An exposed β-strand poses a mixed chemical problem: its backbone offers hydrogen bonds in a fixed geometry, while its side chains can be oily, polar or charged. This site, on a lipocalin/cytosolic fatty-acid binding domain-containing protein from Laurasiatheria, combines strands bearing acidic and hydrophobic residues with polar loops. A 65-residue minibinder meets it with a strand, two helices and adjoining loops.

Target sequence: MKLLLMCLGLTLVCAHHGGNHDVVTSNFDMSKISGEWYSILLASDVKEMIEENGSMRVFVESIQVLDNSSLSFKFHMKVNGECTEISFICDETEEKGVYSVEYDGYNTFHITEAVYGDYLILYLSNVKNDEEAQVMEFYARKPNVSPKLKERFRKLCQKNGITKKNILDLTKVDRCLQARGSHDAQASRLV

Starting binder sequence: MRSRARERAVIRITAPANRRYLRQFAAQQGIPVTGGDSAVAFGVDVPAFVRFVRRMDRRARRRAQ

Predicted structure:
């Protein structure tokens, strides 16, 4: 009775999406991470990695869970002013929910929290030449999010020692949105 | 032994100049490049490739001055 009334009090959204709107902080269902995403915020305690021409200044297009439980990420980055597609296959480590990839050093990453239909926050550790850098990424299902969600991310970054000056709002830069999903259409035209 | 993943980056380039740069860079590294109108390579050191492209572009701009 009270639980049903609470669902009705949250309007029809809760009844319609079944957990898709809940904040998840552990035991993530990776099948619900798949699909289209947009890079909203990018942060690092090594600012050079996220500035223009930085190795971590990449813009997500999609995540796909593969049959072997690996993750396939599709990104764009700007190379000499041109939006360039980059894809990574990241394998799960011995630690459940922790993934690894070789890119500008050795990286491990995990999801810190997710609302499967709305946003995803990743924490990544990069090790290169025995030096560690932290990278935090905010992805969303839509091209932008509320200031409240942006502030939530900034607070999480600050808890990890990443100062405000090292947190970028990617909605204010060229994120290669015009290049998304176009490779199949371009290949079709060129055939 | 370490269980760390090997590099699995795949790069796809359609812009004509950057395709040529990818083929040049990849040849120096012994990496095959496939694709017709798109250049596709597996296992490319992407940050090193970005630095290579920037170096080539700066040289081209200096010669044009």
């Amino acid at each position: 009775m009270k639980l049903l009334l609470m669902c009705l009090g949250l309007t029809l959204v809760c009844a319609h999406h079944g957990g898709n709107h809940d904040v998840v902080t552990s035991n993530f269902d990776m099948s619900k991470i798949s699909g289209e995403w947009y890079s909203i915020l990018l942060a690092s305690d090594v600012k050079e990695m996220i500035e223009e021409n930085g190795s971590m200044r990449v813009f997500v297009e999609s995540i796909q869970v593969l049959d072997n439980s690996s993750l396939s990420f599709k990104f764009h980055m700007k190379v000499n002013g041109e939006c360039t597609e980059i894809s990574f296959i990241c394998d799960e480590t011995e630690e459940k929910g922790v993934y690894s990839v070789e890119y500008d050093g050795y990286n491990t990453f995990h999801i810190t929290e997710a609302v499967y239909g709305d946003y995803l926050i990743l924490y990544l550790s990069n090790v290169k030449n025995d030096e560690e850098a932290q990278v935090m990424e905010f992805y969303a299902r839509k091209p932008n999010v509320s200031p409240k969600l942006k502030e939530r991310f900034r607070k999480l970054c600050q808890k990890n020692g990443i100062t405000k000056k090292n947190i970028l709002d990617l909605t204010k830069v060229d994120r290669c949105l015009q290049a998304r999903g176009s490779h199949d259409a371009q290949a079709s035209r060129l055939v | 032994m370490r269980s760390r993943a090997r590099e699995r980056a795949v790069i796809r380039i359609t812009a004509p100049a950057n395709r040529r740069y990818l083929r040049q860079f990849a040849a120096q590294q012994g990496i095959p490049v496939t694709g017709g109108d798109s250049a596709v390579a597996f296992g490319v050191d992407v940050p090193a490739f970005v630095r290579f492209v920037r170096r080539m572009d700066r040289r081209a701009r200096r010669r044009a001055q």

Nothing here is measured in a laboratory: both the structures and the effect of each change are computed predictions. Each mutant is built from and compared with the working design, the best sequence up to that point.

## Mutant 1: E7K

E7, in the loop before the binder's strand, rests against target E102, and lysine reverses its charge. The mutant is expected to bind about as well as the start, so E7 stays. K7 only grazes E102, which may explain why swapping like charges for opposite ones brings no gain.

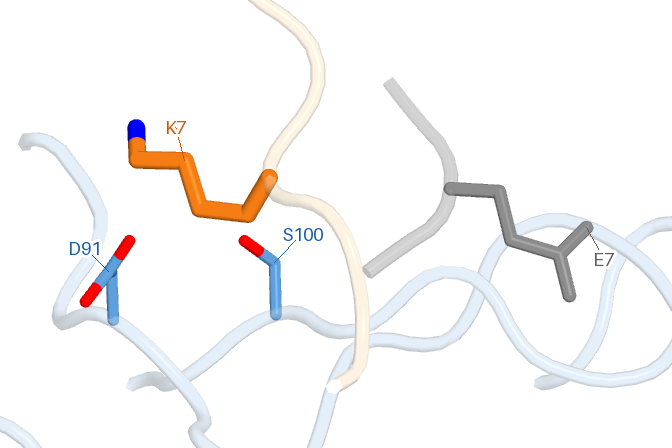
E7K near target D91 and S100, with the old binder laid onto the new pose, the old side chain in gray, the new in orange and target residues in blue. Throughout, dashed lines are the polar contacts of just the one model drawn; the text counts only contacts that most of the models share.

## Mutant 2: D57E

On the binder's second helix, D57 touches and hydrogen-bonds to target loop residue N80. Glutamate keeps the charge and adds a methylene group. The result is expected to be a stronger binder and becomes the working design.

E57 makes the same contacts, while binder P47 loses its packing on target S55. The longer side chain may reach N80 more comfortably, but the contacts alone do not explain the gain.

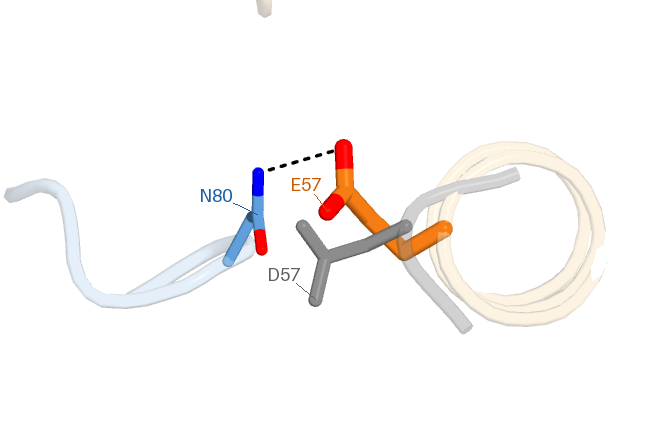
D57E beside target N80.

## Mutant 3: R8S/V46N/E57D

Binder strand residue R8 lies against target I89 and forms a salt bridge with target D91. On the second helix, V46 contacts target I86 and Y103, and E57 bonds to target N80. Making all three replacements is expected to give a much weaker binder, and none is kept.

The mutant cannot be placed reliably on the target. Losing the salt bridge and putting an amide on a hydrophobic patch are plausible causes, on top of undoing D57E.

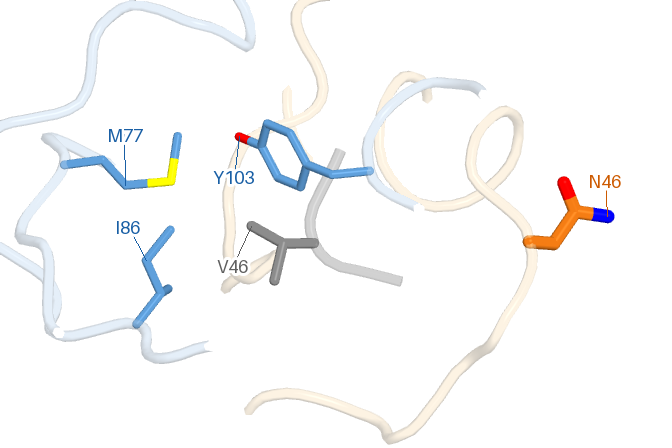
V46N laid onto the earlier design's pose, with target M77, I86 and Y103.

## Mutant 4: R8Y/F49W

Tyrosine replaces R8, the partner of target I89 and D91, while tryptophan replaces F49, a second-helix residue that just brushes target V79. This mutant is expected to be a weaker binder and is set aside.

Y8 still meets I89 but cannot form the salt bridge. W49 settles against target V79 and T84, and binder A5 and E7 gain contacts, while binder I11 loses its hold on T84. The added packing apparently fails to repay these losses.

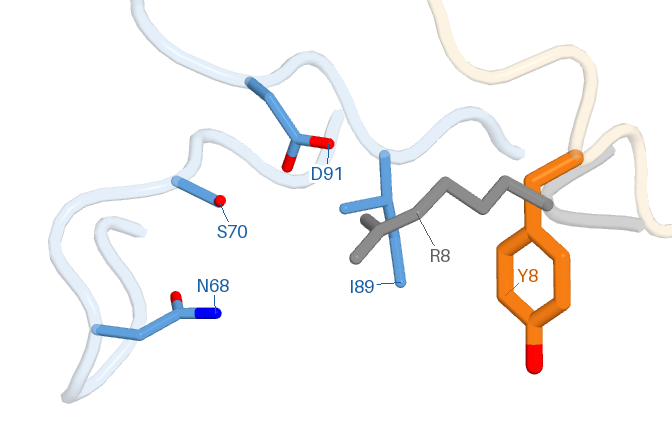
R8Y among target N68, S70, I89 and D91.

## Mutant 5: A5L/I13L/F49Q

Binder loop residue A5 touches target E102, strand residue I13 sits on target T84, and helical F49 skims target V79. With leucine at the first two and glutamine at the third, a far weaker binder is expected, and the working design stands.

No dependable pose emerges. Glutamine might disturb the binder's own hydrophobic packing, but the three effects cannot be separated.

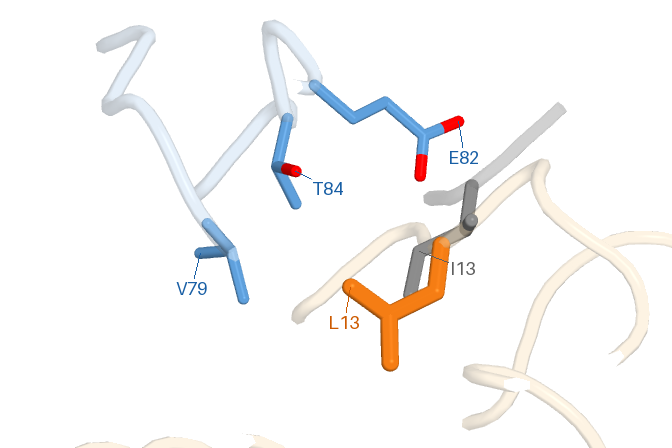
I13L near target V79, E82 and T84.

## Mutant 6: R8K/N18T

Lysine preserves the charge of R8, which contacts target I89 and D91. Threonine shortens N18, a first-helix residue that hydrogen-bonds to the backbone of target V79. The pair is expected to make a weaker binder and is dropped.

K8 keeps the salt bridge but loses the packing on I89, and T18 bonds to target E82 instead of V79. Either loss could matter, since similar side chains still differ in shape and reach.

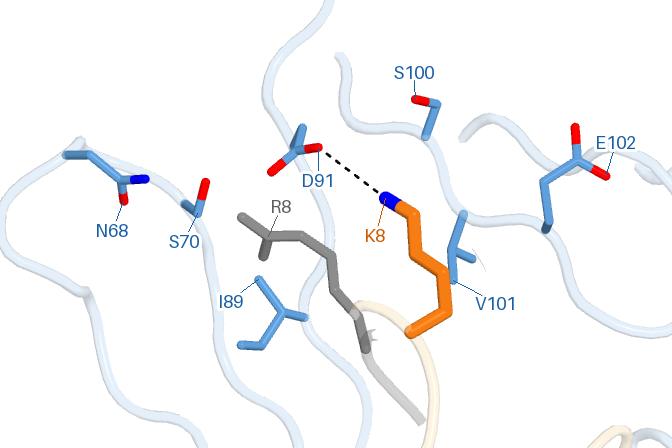
R8K with nearby target residues, including I89, D91 and E102.

## Mutant 7: P47D/V50Y/E57S

All three replacements fall on the second helix, where P47 leans on target Y103 and D104, V50 lightly touches target M77 and V79, and E57 bonds to target N80. The mutant is expected to be a much weaker binder and is not carried forward.

Its placement is uncertain. Aspartate may repel D104, tyrosine may crowd the interface, and serine may fall short of N80.

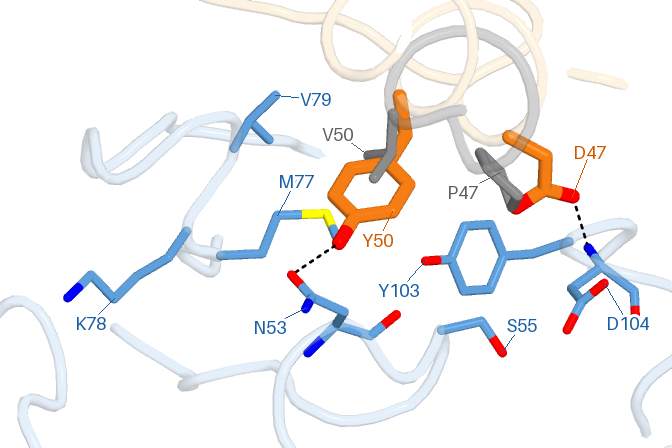
V50Y and P47D with target residues including M77, V79, Y103 and D104.

## Mutant 8: R12P

R12, on the binder's strand, holds target E85 through backbone hydrogen bonding, packing and a salt bridge, and also contacts target H183. Proline here is expected to produce a far weaker binder, so arginine stays.

P12 scarcely reaches E85, the pose shifts, and binder V10 loses its backbone bond to target S87. Proline has no amide hydrogen to donate and restricts backbone shape, so it probably breaks the pairing between the strands.

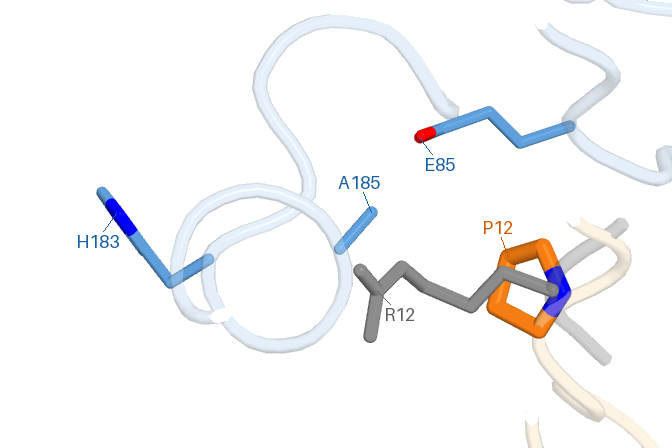
R12P near target E85, H183 and A185.

## Mutant 9: Y21F

This replacement removes the hydroxyl from Y21, a first-helix residue in marginal contact with target N80. A weaker binder is expected, and tyrosine is retained. F21 touches N80 just as lightly, so the contacts leave the loss unexplained.

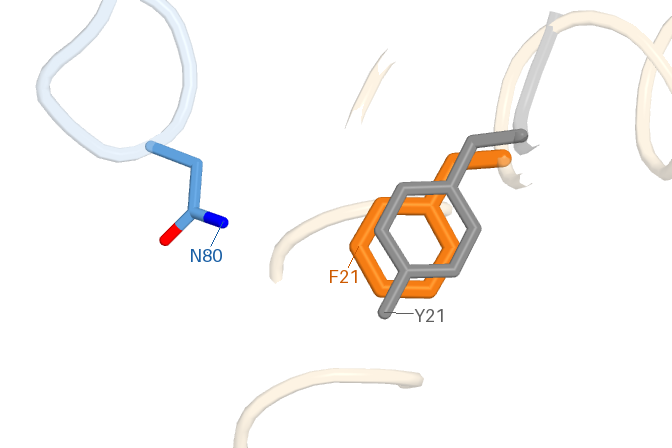
Y21F beside target N80.

## Mutant 10: V10Y/R12T/E57Y

On the binder's strand, V10 pairs with the backbone of target S87, and R12 engages target E85 and H183. Helical E57 bonds to target N80. Together, the replacements are expected to yield a much weaker binder, and all are discarded.

The backbone pairing survives, and Y10 adds packing on S87. However, the E85 salt bridge, the H183 contact and the N80 hydrogen bond disappear, as does the packing of binder P47 on target Y103. Strand pairing alone seems insufficient.

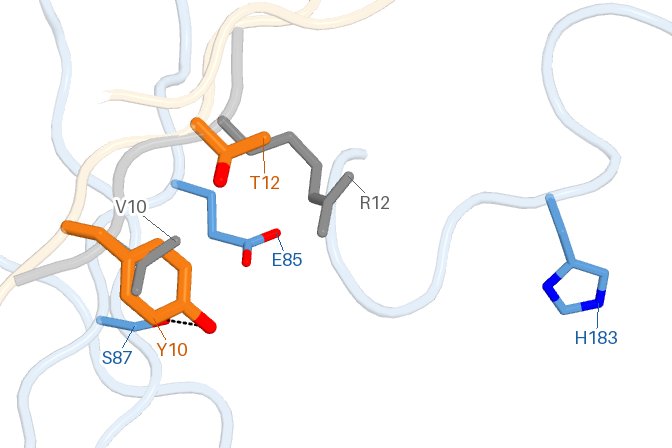
R12T and V10Y with target E85, S87 and H183.

## Mutant 11: R12E/V46F

Glutamate reverses the charge of R12, the strand partner of target E85, and phenylalanine enlarges V46, the helical contact for target I86 and Y103. This mutant is expected to be a far weaker binder and is not kept.

The prediction settles on no trustworthy pose. Crowding at position 46 or repulsion from E85 could contribute, but neither replacement is tested alone.

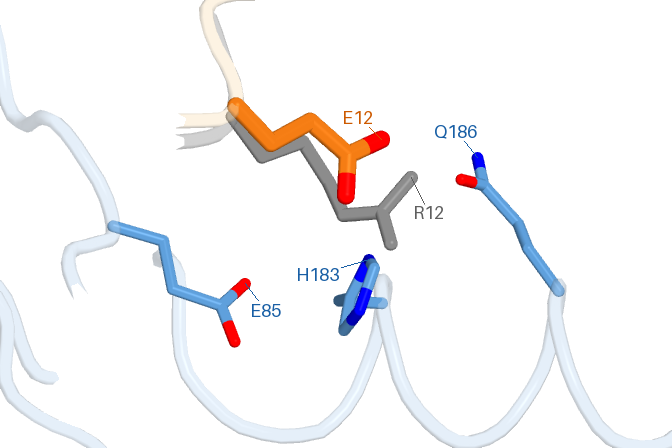
R12E near target E85, H183 and Q186.

## Mutant 12: R8M/V46F/V50L

Methionine removes the charge that strand residue R8 offers target D91. Larger side chains replace helical V46, against target I86 and Y103, and V50, at the fringe of target M77 and V79. The expected result is a much weaker binder, leaving the working design unchanged.

Again the pose is unresolved. V46F is shared with the previous mutant, which suggests limited room there, though losing R8 could also be responsible.

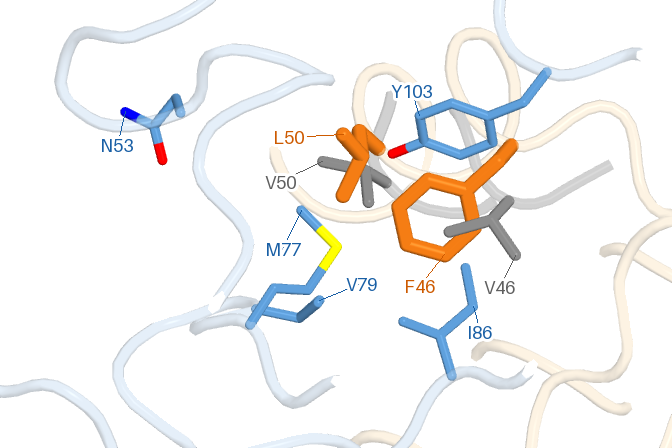
V46F and V50L with target N53, M77, V79, I86 and Y103.

## Mutant 13: V10R/I13V

Both replacements lie on the binder's strand, where V10 bonds through its backbone to target S87 and I13 rests on target T84. The mutant is expected to be a stronger binder, and both are carried forward.

R10 keeps the backbone bond and takes over the salt bridge to target E85 from binder R12. The smaller V13 only brushes target E82 and T84, while neighbouring binder T14 gains hydrogen bonds to E82. The gain may come from a better placed charge, a loop that sits closer, or both.

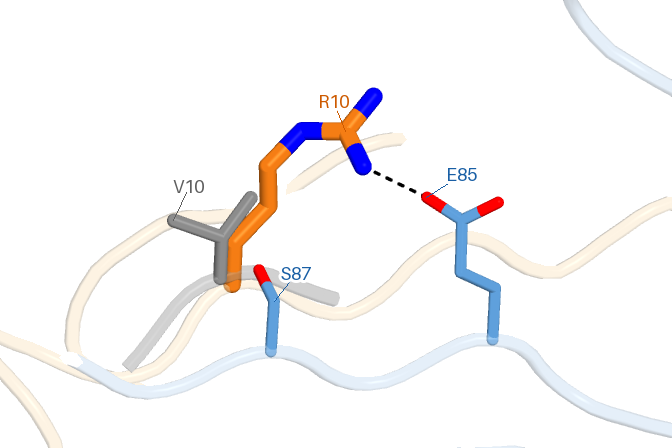
V10R beside target E85 and S87.

## Mutant 14: R2Y/A9V/V53A

Binder loop residue R2 has no lasting contact with the target, strand residue A9 touches target F88, and second-helix V53 lies against target V79 and N80. This combination is expected to be a stronger binder and becomes the working design.

Y2 still makes no steady contact, V9 presents more hydrophobic surface to F88, and A53 forms a backbone hydrogen bond to N80. Binder R8 gains backbone pairing with target I89, and V13 settles onto target T84, although V46 loses target I86 and E57 loses its hydrogen bond to N80. Longer strand pairing plausibly helps, but no single replacement can take the credit.

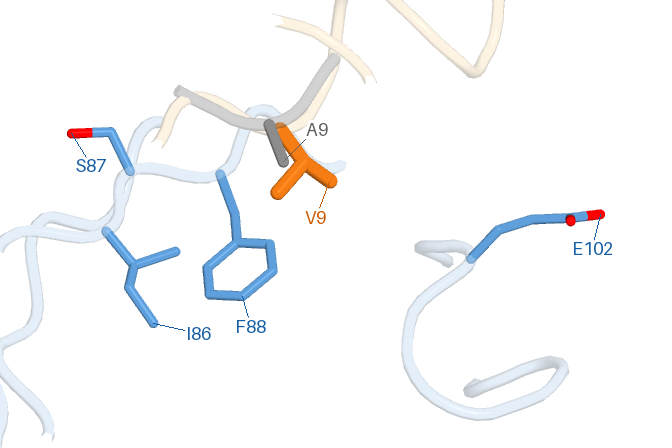
A9V among target I86, S87, F88 and E102.

## Mutant 15: R54H

Histidine replaces R54, which reaches from the second helix to target N53. Binding is expected to be essentially unchanged, so R54 remains.

H54 leaves N53 and only grazes target N80. Binder R12 regains packing on target E85 while V13 loses it on target T84, so these small changes may offset one another.

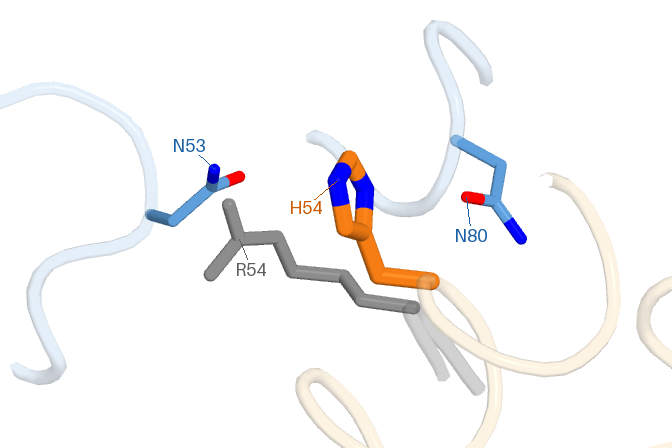
R54H near target N53 and N80.

## Mutant 16: V13Y

V13 sits on target T84 at the end of the binder's strand, and tyrosine adds a large ring there. The mutant is expected to be a far weaker binder, and valine is kept.

Y13 still contacts T84, but the pose shifts, and binder T14 and A15 lose their hydrogen bonds to target E82. The ring probably pushes this loop away.

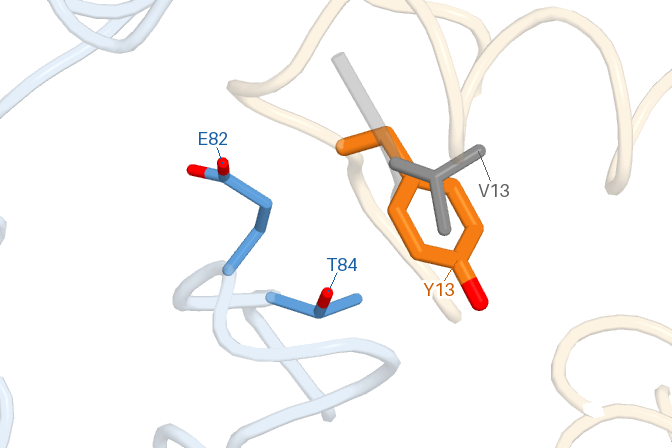
V13Y beside target E82 and T84.

## Mutant 17: I11V/R12E

On the binder's strand, I11 rests on target T84, while R12 pairs with the backbone of target E85 and touches target H183. Trimming one and reversing the other's charge is expected to give a comparable binder, so the working design stands.

V11 makes only glancing contacts. E12 keeps the backbone bond despite the like charge of E85. Binder T14 loses its bonds to target E82, while N18 and V46 gain packing on target V79 and M77, respectively. With binder R10 available to pair with E85, the charge at position 12 may matter less.

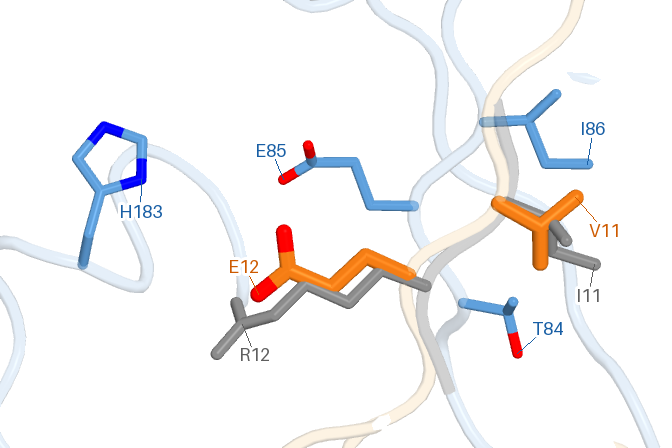
R12E and I11V with target T84, E85, I86 and H183.

## What the predictions favor

The best design is mutant 14, which differs from the start by R2Y/A9V/V10R/I13V/V53A/D57E. It is expected to be a much stronger binder than the start, and its interface is predicted with confidence.

Final binder sequence: MYSRARERVRIRVTAPANRRYLRQFAAQQGIPVTGGDSAVAFGVDVPAFVRFARRMERRARRRAQ

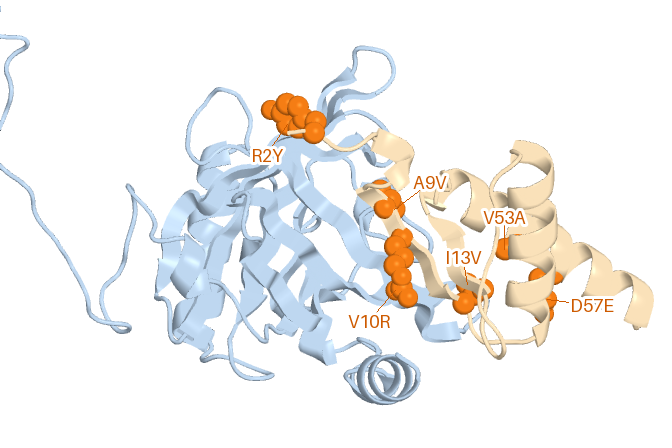
The final complex, with the target in pale blue, the binder in pale orange and side chains that differ from the start as orange spheres.

The predictions favor a binder strand whose positions 8, 10 and 12 pair with the backbone of target I89, S87 and E85. Arginine suits position 8, where it combines packing with a salt bridge to target D91, and another arginine, at 10 in the best design, complements E85. Between them, modest hydrophobic side chains fit: valine at 9 against target F88, and isoleucine at 11 and valine at 13 against target T84.

Beyond the strand, binder T14, A15 and N18 supply hydrogen bonds around target V79, N80 and E82. Compact V46, P47 and V50 on the second helix cover target Y103 and M77. Near target N80, the best design has alanine at 53, and glutamate is favored over aspartate at 57 and tyrosine over phenylalanine at 21.

The clearest things to avoid are proline within the paired strand and a bulky ring at 13. Combined replacements also argue, less directly, against giving up R8 or putting polar or large side chains at 46, 47 and 50.